# Fitting a nanobody to the helices of FliL

How does a binder grip a helical surface where charged and polar side chains lie among hydrophobic ones? Covering nonpolar atoms tends to pay, but polar groups stripped of water need new partners. That is the problem at this site on FliL, a flagellar protein from Gammaproteobacteria.

Target: MRIANYLLVMLLALTPWAMAEEGTEQGAQSAITDRYGYYGLEPEIVTNYVTDTSRLGYIRVSIELMLEDANNIAIVEHHAPLIRSTIIEILGEQEKEKIQSLTGREEIRRYCFETVNQLLEQEVGQPLLVNLLFTKFLYQ

Starting nanobody: QLQLVESGGGLVQAGGSMRLSCAASGTIRQFTVGWHRQAPGKQRELVANILIRIYNYDDSVKGRFTISRDNTKNTVYLQMNSLKVEDTAVYYCAAKDEPSGEFDYWGQGTQVTVSS

The predicted pose of the binder on its target:
């Protein structure tokens, strides 16, 4: 069992230079301070795109948002409908060639990630995401 | 290469309105598109841009200017209301294909002059 942060500070109080030397905060608190937050957008996104056969194509996308700070999950949850509708609009504007290629898929993912962070910066004053993941991306 | 052509500039009295148009030579669906302006002796500054449903405005024009786009015409508009003399500038249409990238596509600009 890890030592409580209070007890670690007490031990280092006898050797205060150890805390300064480590530049710490680090270590004993890593489980508290290094925890990323994850928020899955539900339900999965199903949307159309135009193929060159005049038939509507479909994509099914599951998205996980990765936050630098898990304490911001409630903020992201509050804005989830706006985030979701923004991603749906992005996906609906993509060309068939991007949808159907691995390179194009990564470009779409990055575009979604950057756009959602700009949206969050506008809505709450800072970008909150460190990544946006496609946990499912299927097309037909 | 995407080409951008501005139109709609001219002379207008303070308090008046004007609409600028930016016609693109191809689809702009995937671009951040917007307007910059440069007054004499000043650096070019962002006025407004649109990315999907995200609208950004400079504080000096917020509430007075409205950016919009028509993807079927590949055209972006800037509706400018309640114009002030300090809005006098050359207005440039600009676009970028990466949300975090630089504006790489520029029009030639259109002069807007607001007289008192």
């Amino acid at each position: 069992m890890r030592i409580a942060n209070y007890l670690l500070v007490m031990l280092l109080a006898l050797t205060p230079w150890a805390m300064a030397e480590e530049g710490t905060e680090q270590g004993a608190q890593s489980a508290i301070t290094d925890r990323y937050g994850y928020y899955g957008l539900e339900p999965e996104i199903v949307t159309n795109y135009v193929t060159d056969t005049s038939r509507l194509g479909y994509i099914r996308v599951s998205i996980e948002l990765m936050l630098e700070d898990a304490n911001n999950i409630a903020i992201v949850e509050h804005h989830a409908p706006l985030i979701r509708s923004t991603i749906i609009e992005i996906l609906g504007e993509q060309e068939k060639e991007k949808i159907q290629s691995l390179t194009g898929r990564e470009e779409i993912r990055r575009y979604c990630f950057e756009t959602v962070n700009q949206l969050l910066e506008q809505e709450v004053g800072q970008p909150l995401l460190v990544n946006l993941l496609f946990t499912k991306f299927l097309y037909q | 290469q995407l080409q951008l052509v501005e139109s709609g500039g001219g002379l207008v009295q303070a308090g008046g309105s004007m609409r600028l148009s930016c016609a693109a030579s191809g689809t702009i669906r995937q671009f951040t598109v917007g307007w910059h302006r440069q007054a004499p002796g000043k650096q070019r500054e962002l006025v407004a841009n649109i990315l999907i449903r995200i609208y950004n405005y400079d504080d000096s024009v917020k509430g007075r200017f409205t950016i919009s786009r028509d993807n079927t015409k590949n055209t972006v508009y800037l509706q400018m209301n309640s114009l002030k003399v300090e809005d006098t500038a050359v207005y440039y249409c600009a676009a970028k294909d990466e949300p975090s990238g630089e504006f790489d596509y520029w029009g030639q600009g259109t002069q807007v002059t607001v007289s008192s």

Structures and binding changes alike are predicted and scored by computer, not measured in the lab. Numbering runs sequentially along each chain and follows no antibody scheme. Every mutation is in the nanobody, and each mutant faces the reference, the best design so far.

## Glycine in place of Gln30, lysine in place of Arg53

What happens when CDR1 loses a side chain and CDR2 exchanges one cation for another?

Result: The mutant scores below the reference. Gln30 only grazes the target's Glu93 and Tyr111, while Arg53 hydrogen-bonds to the target's Ser85 and forms a salt bridge with its Glu89. The mutant cannot be placed reliably, and the two effects cannot be separated.

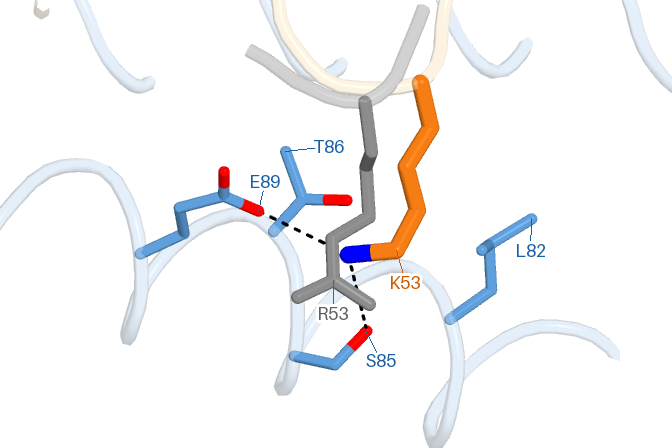
Lysine (orange) in place of Arg53 (gray), with target residues Leu82, Ser85, Thr86 and Glu89 in blue. The close-ups each come from a single predicted structure, whose polar contacts are dashed; the text counts only contacts that most of the models share.

## Glutamine in place of Tyr55

Can an amide stand in for this CDR2 ring?

Result: The calculation strongly disfavors it. Tyr55 makes a backbone hydrogen bond with the target's Gln122, and the mutant's position is uncertain. That bond alone does not explain why the side chain matters.

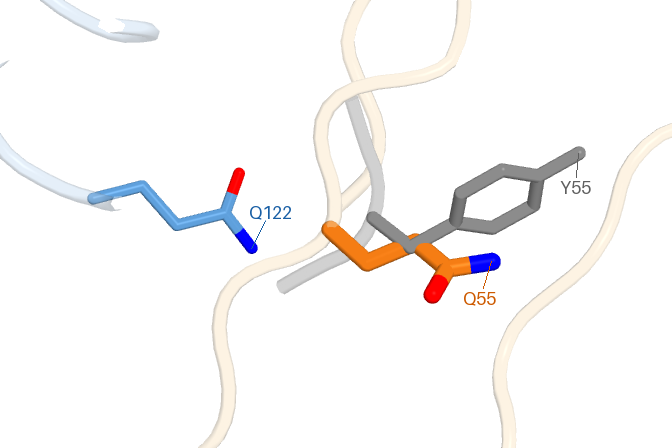
Glutamine in place of Tyr55, with the target's Gln122.

## Threonine in place of Ile54

What does a smaller, polar branch do in CDR2?

Result: This mutant is far inferior by the score. Ile54 rests against the target's Thr115 and Leu119. No dependable arrangement emerges with threonine, which probably offers too little hydrophobic surface for that patch.

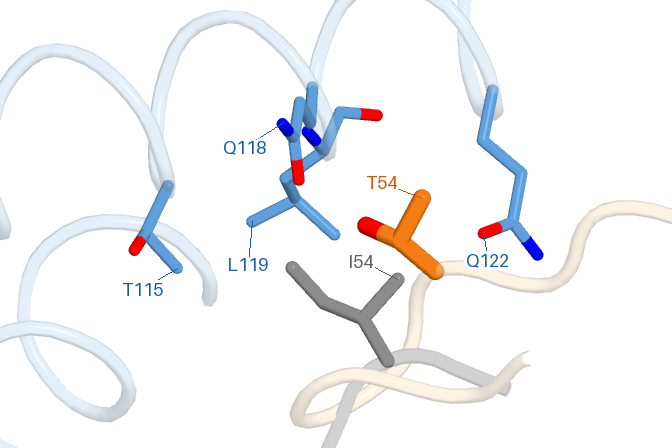
Threonine in place of Ile54, with the target's Thr115, Gln118, Leu119 and Gln122.

## Leucine in place of Ile54

And if the side chain stays hydrophobic but its branch moves?

Result: Leucine scores far below the reference. Its fit against the target's Thr115 and Leu119 is unresolved, but since the two residues are isomers, shape appears to matter here too.

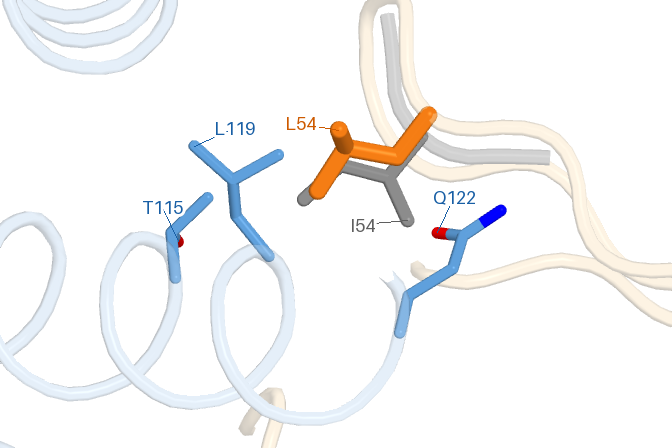
Leucine in place of Ile54, with the target's Thr115, Leu119 and Gln122.

## Lysine in place of Arg29

Does it matter which cation CDR1 carries?

Result: The mutant scores about level with the reference, and Arg29 stays. Either side chain lies against the target's Glu93, suggesting that both long, positive residues suit this spot. The binder's Leu51 loses contact with the target's Thr115 at no evident cost.

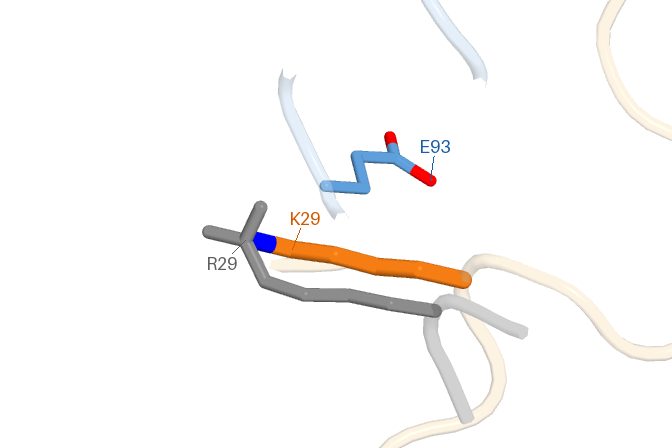
Lysine in place of Arg29, with the target's Glu93.

## Aspartate in place of Glu98

What follows from shortening an acid in CDR3?

Result: Aspartate is disfavored by the calculation. Glu98 forms a salt bridge with the target's Arg110 but sits near its like-charged Glu114. A shorter acid may struggle to reach its partner, though the mutant's geometry is too uncertain to tell.

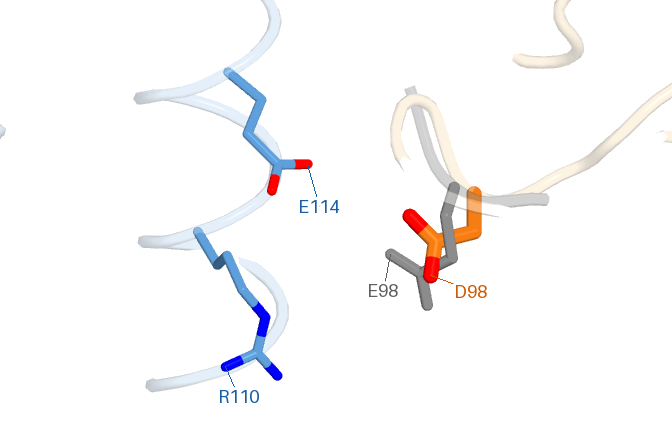
Aspartate in place of Glu98, with the target's Arg110 and Glu114.

## Phenylalanine in place of Leu51, glycine in place of Ser100

How does more bulk in CDR2 combine with less in CDR3?

Result: The pair scores far below the reference. Leu51 touches the target's Thr115, and Ser100 hydrogen-bonds to the target's Glu114. Crowding by the ring or loss of the hydroxyl could be responsible, but there is no trustworthy model of the mutant complex.

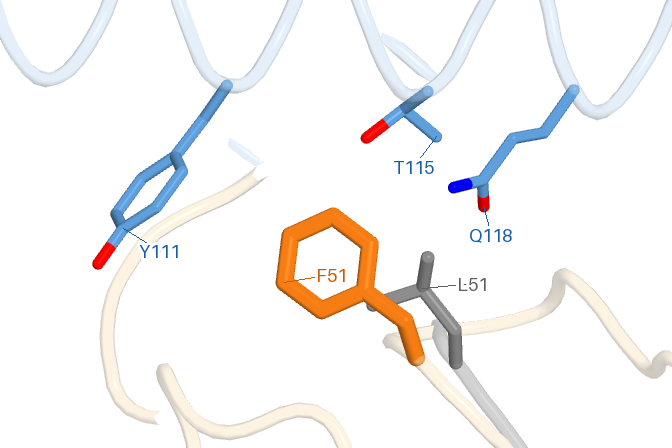
Phenylalanine in place of Leu51, with the target's Tyr111, Thr115 and Gln118.

## Glycine in place of Tyr55

Does a position with a backbone contact need a side chain?

Result: By the score, glycine is greatly inferior. The reference's bond to the target's Gln122 gives way to an ill-defined complex. Glycine's flexibility may loosen the loop.

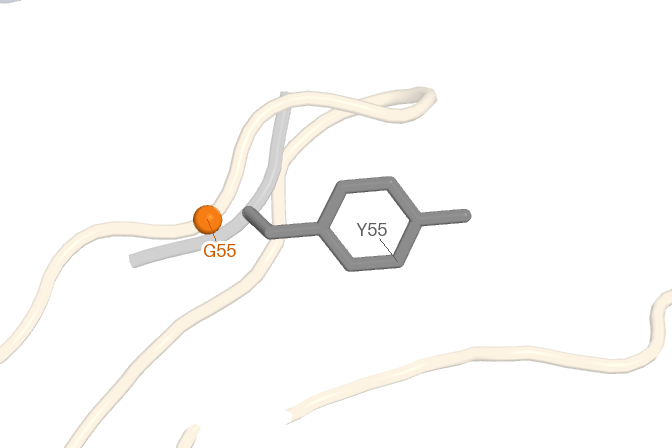
Glycine in place of Tyr55, with no target residue near enough to draw.

## Leucine in place of Ser100

What if a small hydroxyl group gives way to a larger hydrocarbon?

Result: The mutation is heavily disfavored by the calculation. Leucine's side chain cannot reproduce serine's hydrogen bond to the target's Glu114, and the mutant finds no convincing placement. Nonpolar bulk beside a carboxylate is plausibly costly.

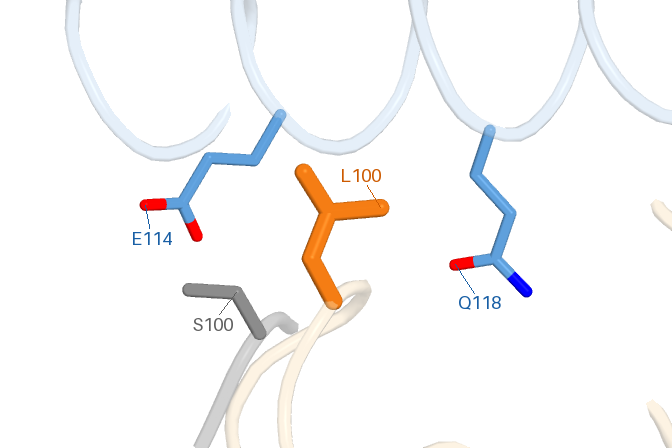
Leucine in place of Ser100, with the target's Glu114 and Gln118.

## Arginine in place of Glu98

What does reversing this charge do?

Result: Arginine scores above the reference and is carried forward. The salt bridge switches from the target's Arg110 to its Glu114, and Arg98 lies against Arg110 despite their like charges. The binder's Ser100 loses its hydrogen bond to Glu114. Relieving repulsion between the acids may outweigh these costs, especially as arginines can stack together.

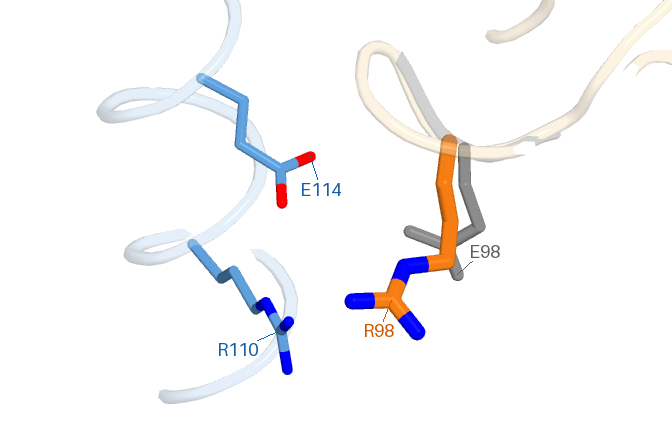
Arginine in place of Glu98, with the target's Arg110 and Glu114.

## Asparagine in place of Tyr55

With Arg98 now in the reference, how does a short amide fare here?

Result: It scores far below the reference. The model is too uncertain to show whether the backbone bond to the target's Gln122 survives. Glutamine, glycine and asparagine all lack a ring, which may be what they are missing.

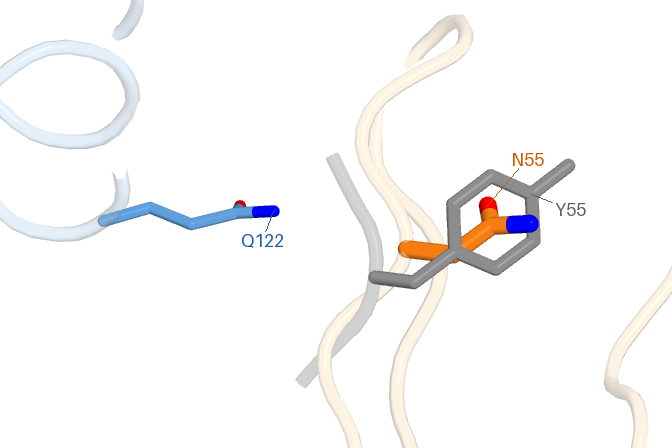
Asparagine in place of Tyr55, with the target's Gln122.

## Tyrosine in place of Pro99

Can CDR3 trade a compact ring for an aromatic one?

Result: The calculation disfavors this by a wide margin. Pro99 nestles against the target's Tyr111 and Glu114 and makes a backbone hydrogen bond with its Gln118. The mutant has no reliable placement, perhaps because tyrosine adds bulk while releasing proline's restraint on the loop.

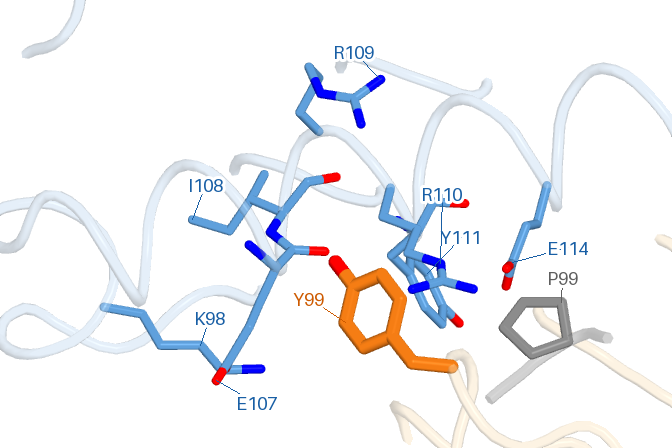
Tyrosine in place of Pro99, overlaid on the reference's pose, with target residues including Arg110, Tyr111 and Glu114.

## Histidine in place of Ile52

What comes of putting a polar ring at this hydrophobic CDR2 position?

Result: Histidine is superior by the score, and this mutant becomes the reference. It keeps isoleucine's contacts with the target's Glu89 and Ile90, and adds packing and a hydrogen bond with the target's Tyr111, a likely source of the gain. Elsewhere, the binder's Ile54 picks up contacts with the target's Thr115 and Gln122, while Arg98 loses its salt bridge.

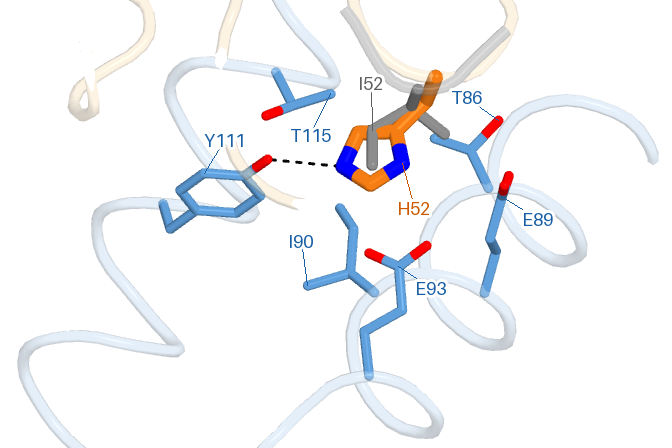
Histidine in place of Ile52, with target residues including Glu89, Ile90 and Tyr111.

## Phenylalanine in place of Tyr55, glutamate in place of Asp97

What if the CDR2 ring sheds its hydroxyl while a CDR3 acid lengthens?

Result: The pair is favored by the calculation, and both mutations join the reference. Phe55 retains the backbone bond with the target's Gln122, although Ile54 loses touch with that residue. Glu97, like aspartate, only brushes the target's Tyr111. These contacts do not explain the gain, and neither mutation can claim it alone.

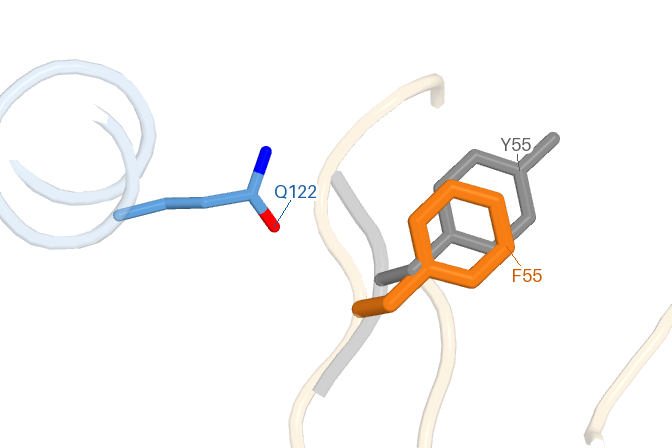
Phenylalanine in place of Tyr55, with the target's Gln122.

## Lysine in place of Arg53, threonine in place of Ile54

How do these two mutations behave together in the current reference?

Result: The mutant scores far below it. Lys53 keeps the salt bridge to the target's Glu89 and the backbone bond to its Gln122, but trades a hydrogen bond with Thr86 for contact with Leu82. Thr54 touches the target's Gln118 and Gln122 but leaves its Thr115 and Leu119. The binder's His52 gains a hydrogen bond to Glu89. Lost hydrophobic packing is a plausible cause, given threonine's earlier showing alone, though lysine may contribute.

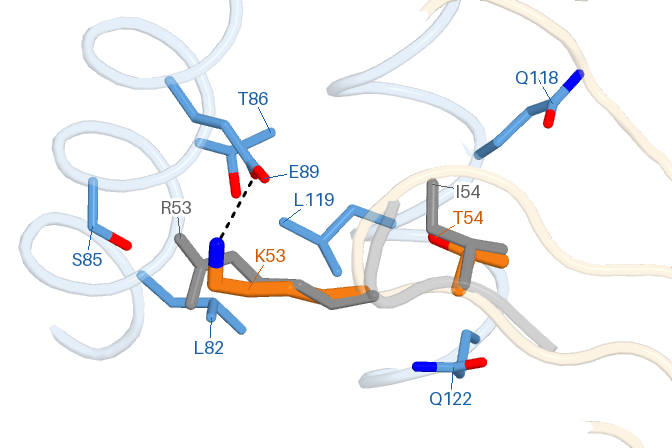
Lysine in place of Arg53 and threonine in place of Ile54, with target residues including Leu82, Glu89, Gln118 and Gln122.

## What does this target want from a binder?

The best design overall carries His52, Phe55, Glu97 and Arg98. It scores far above the start, and its interface is predicted with moderate confidence.

Final nanobody: QLQLVESGGGLVQAGGSMRLSCAASGTIRQFTVGWHRQAPGKQRELVANILHRIFNYDDSVKGRFTISRDNTKNTVYLQMNSLKVEDTAVYYCAAKERPSGEFDYWGQGTQVTVSS

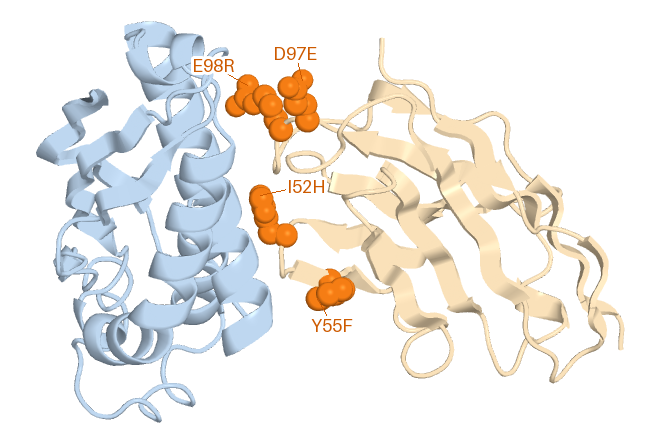
The final complex, with FliL pale blue, the nanobody pale orange and the mutated side chains as orange spheres.

In CDR2, the predictions favor histidine at 52, packing and hydrogen-bonding between the target's Ile90 and Tyr111; arginine at 53, paired with the target's Glu89; and isoleucine at 54, covering the target's Thr115 and Leu119. Position 55 appears to need an aromatic ring, with the hydroxyl dispensable.

In CDR3, they favor arginine over an acid at 98, whose salt bridge to the target's Glu114 is back in the final model, followed by proline at 99 and small, polar serine at 100. In CDR1, either arginine or lysine serves at 29, beside the target's Glu93.

The calculations argue against shrinking or reshaping Ile54, removing the ring at 55, and putting bulky side chains at 99 or 100. Whether any of these nanobodies really binds remains unknown.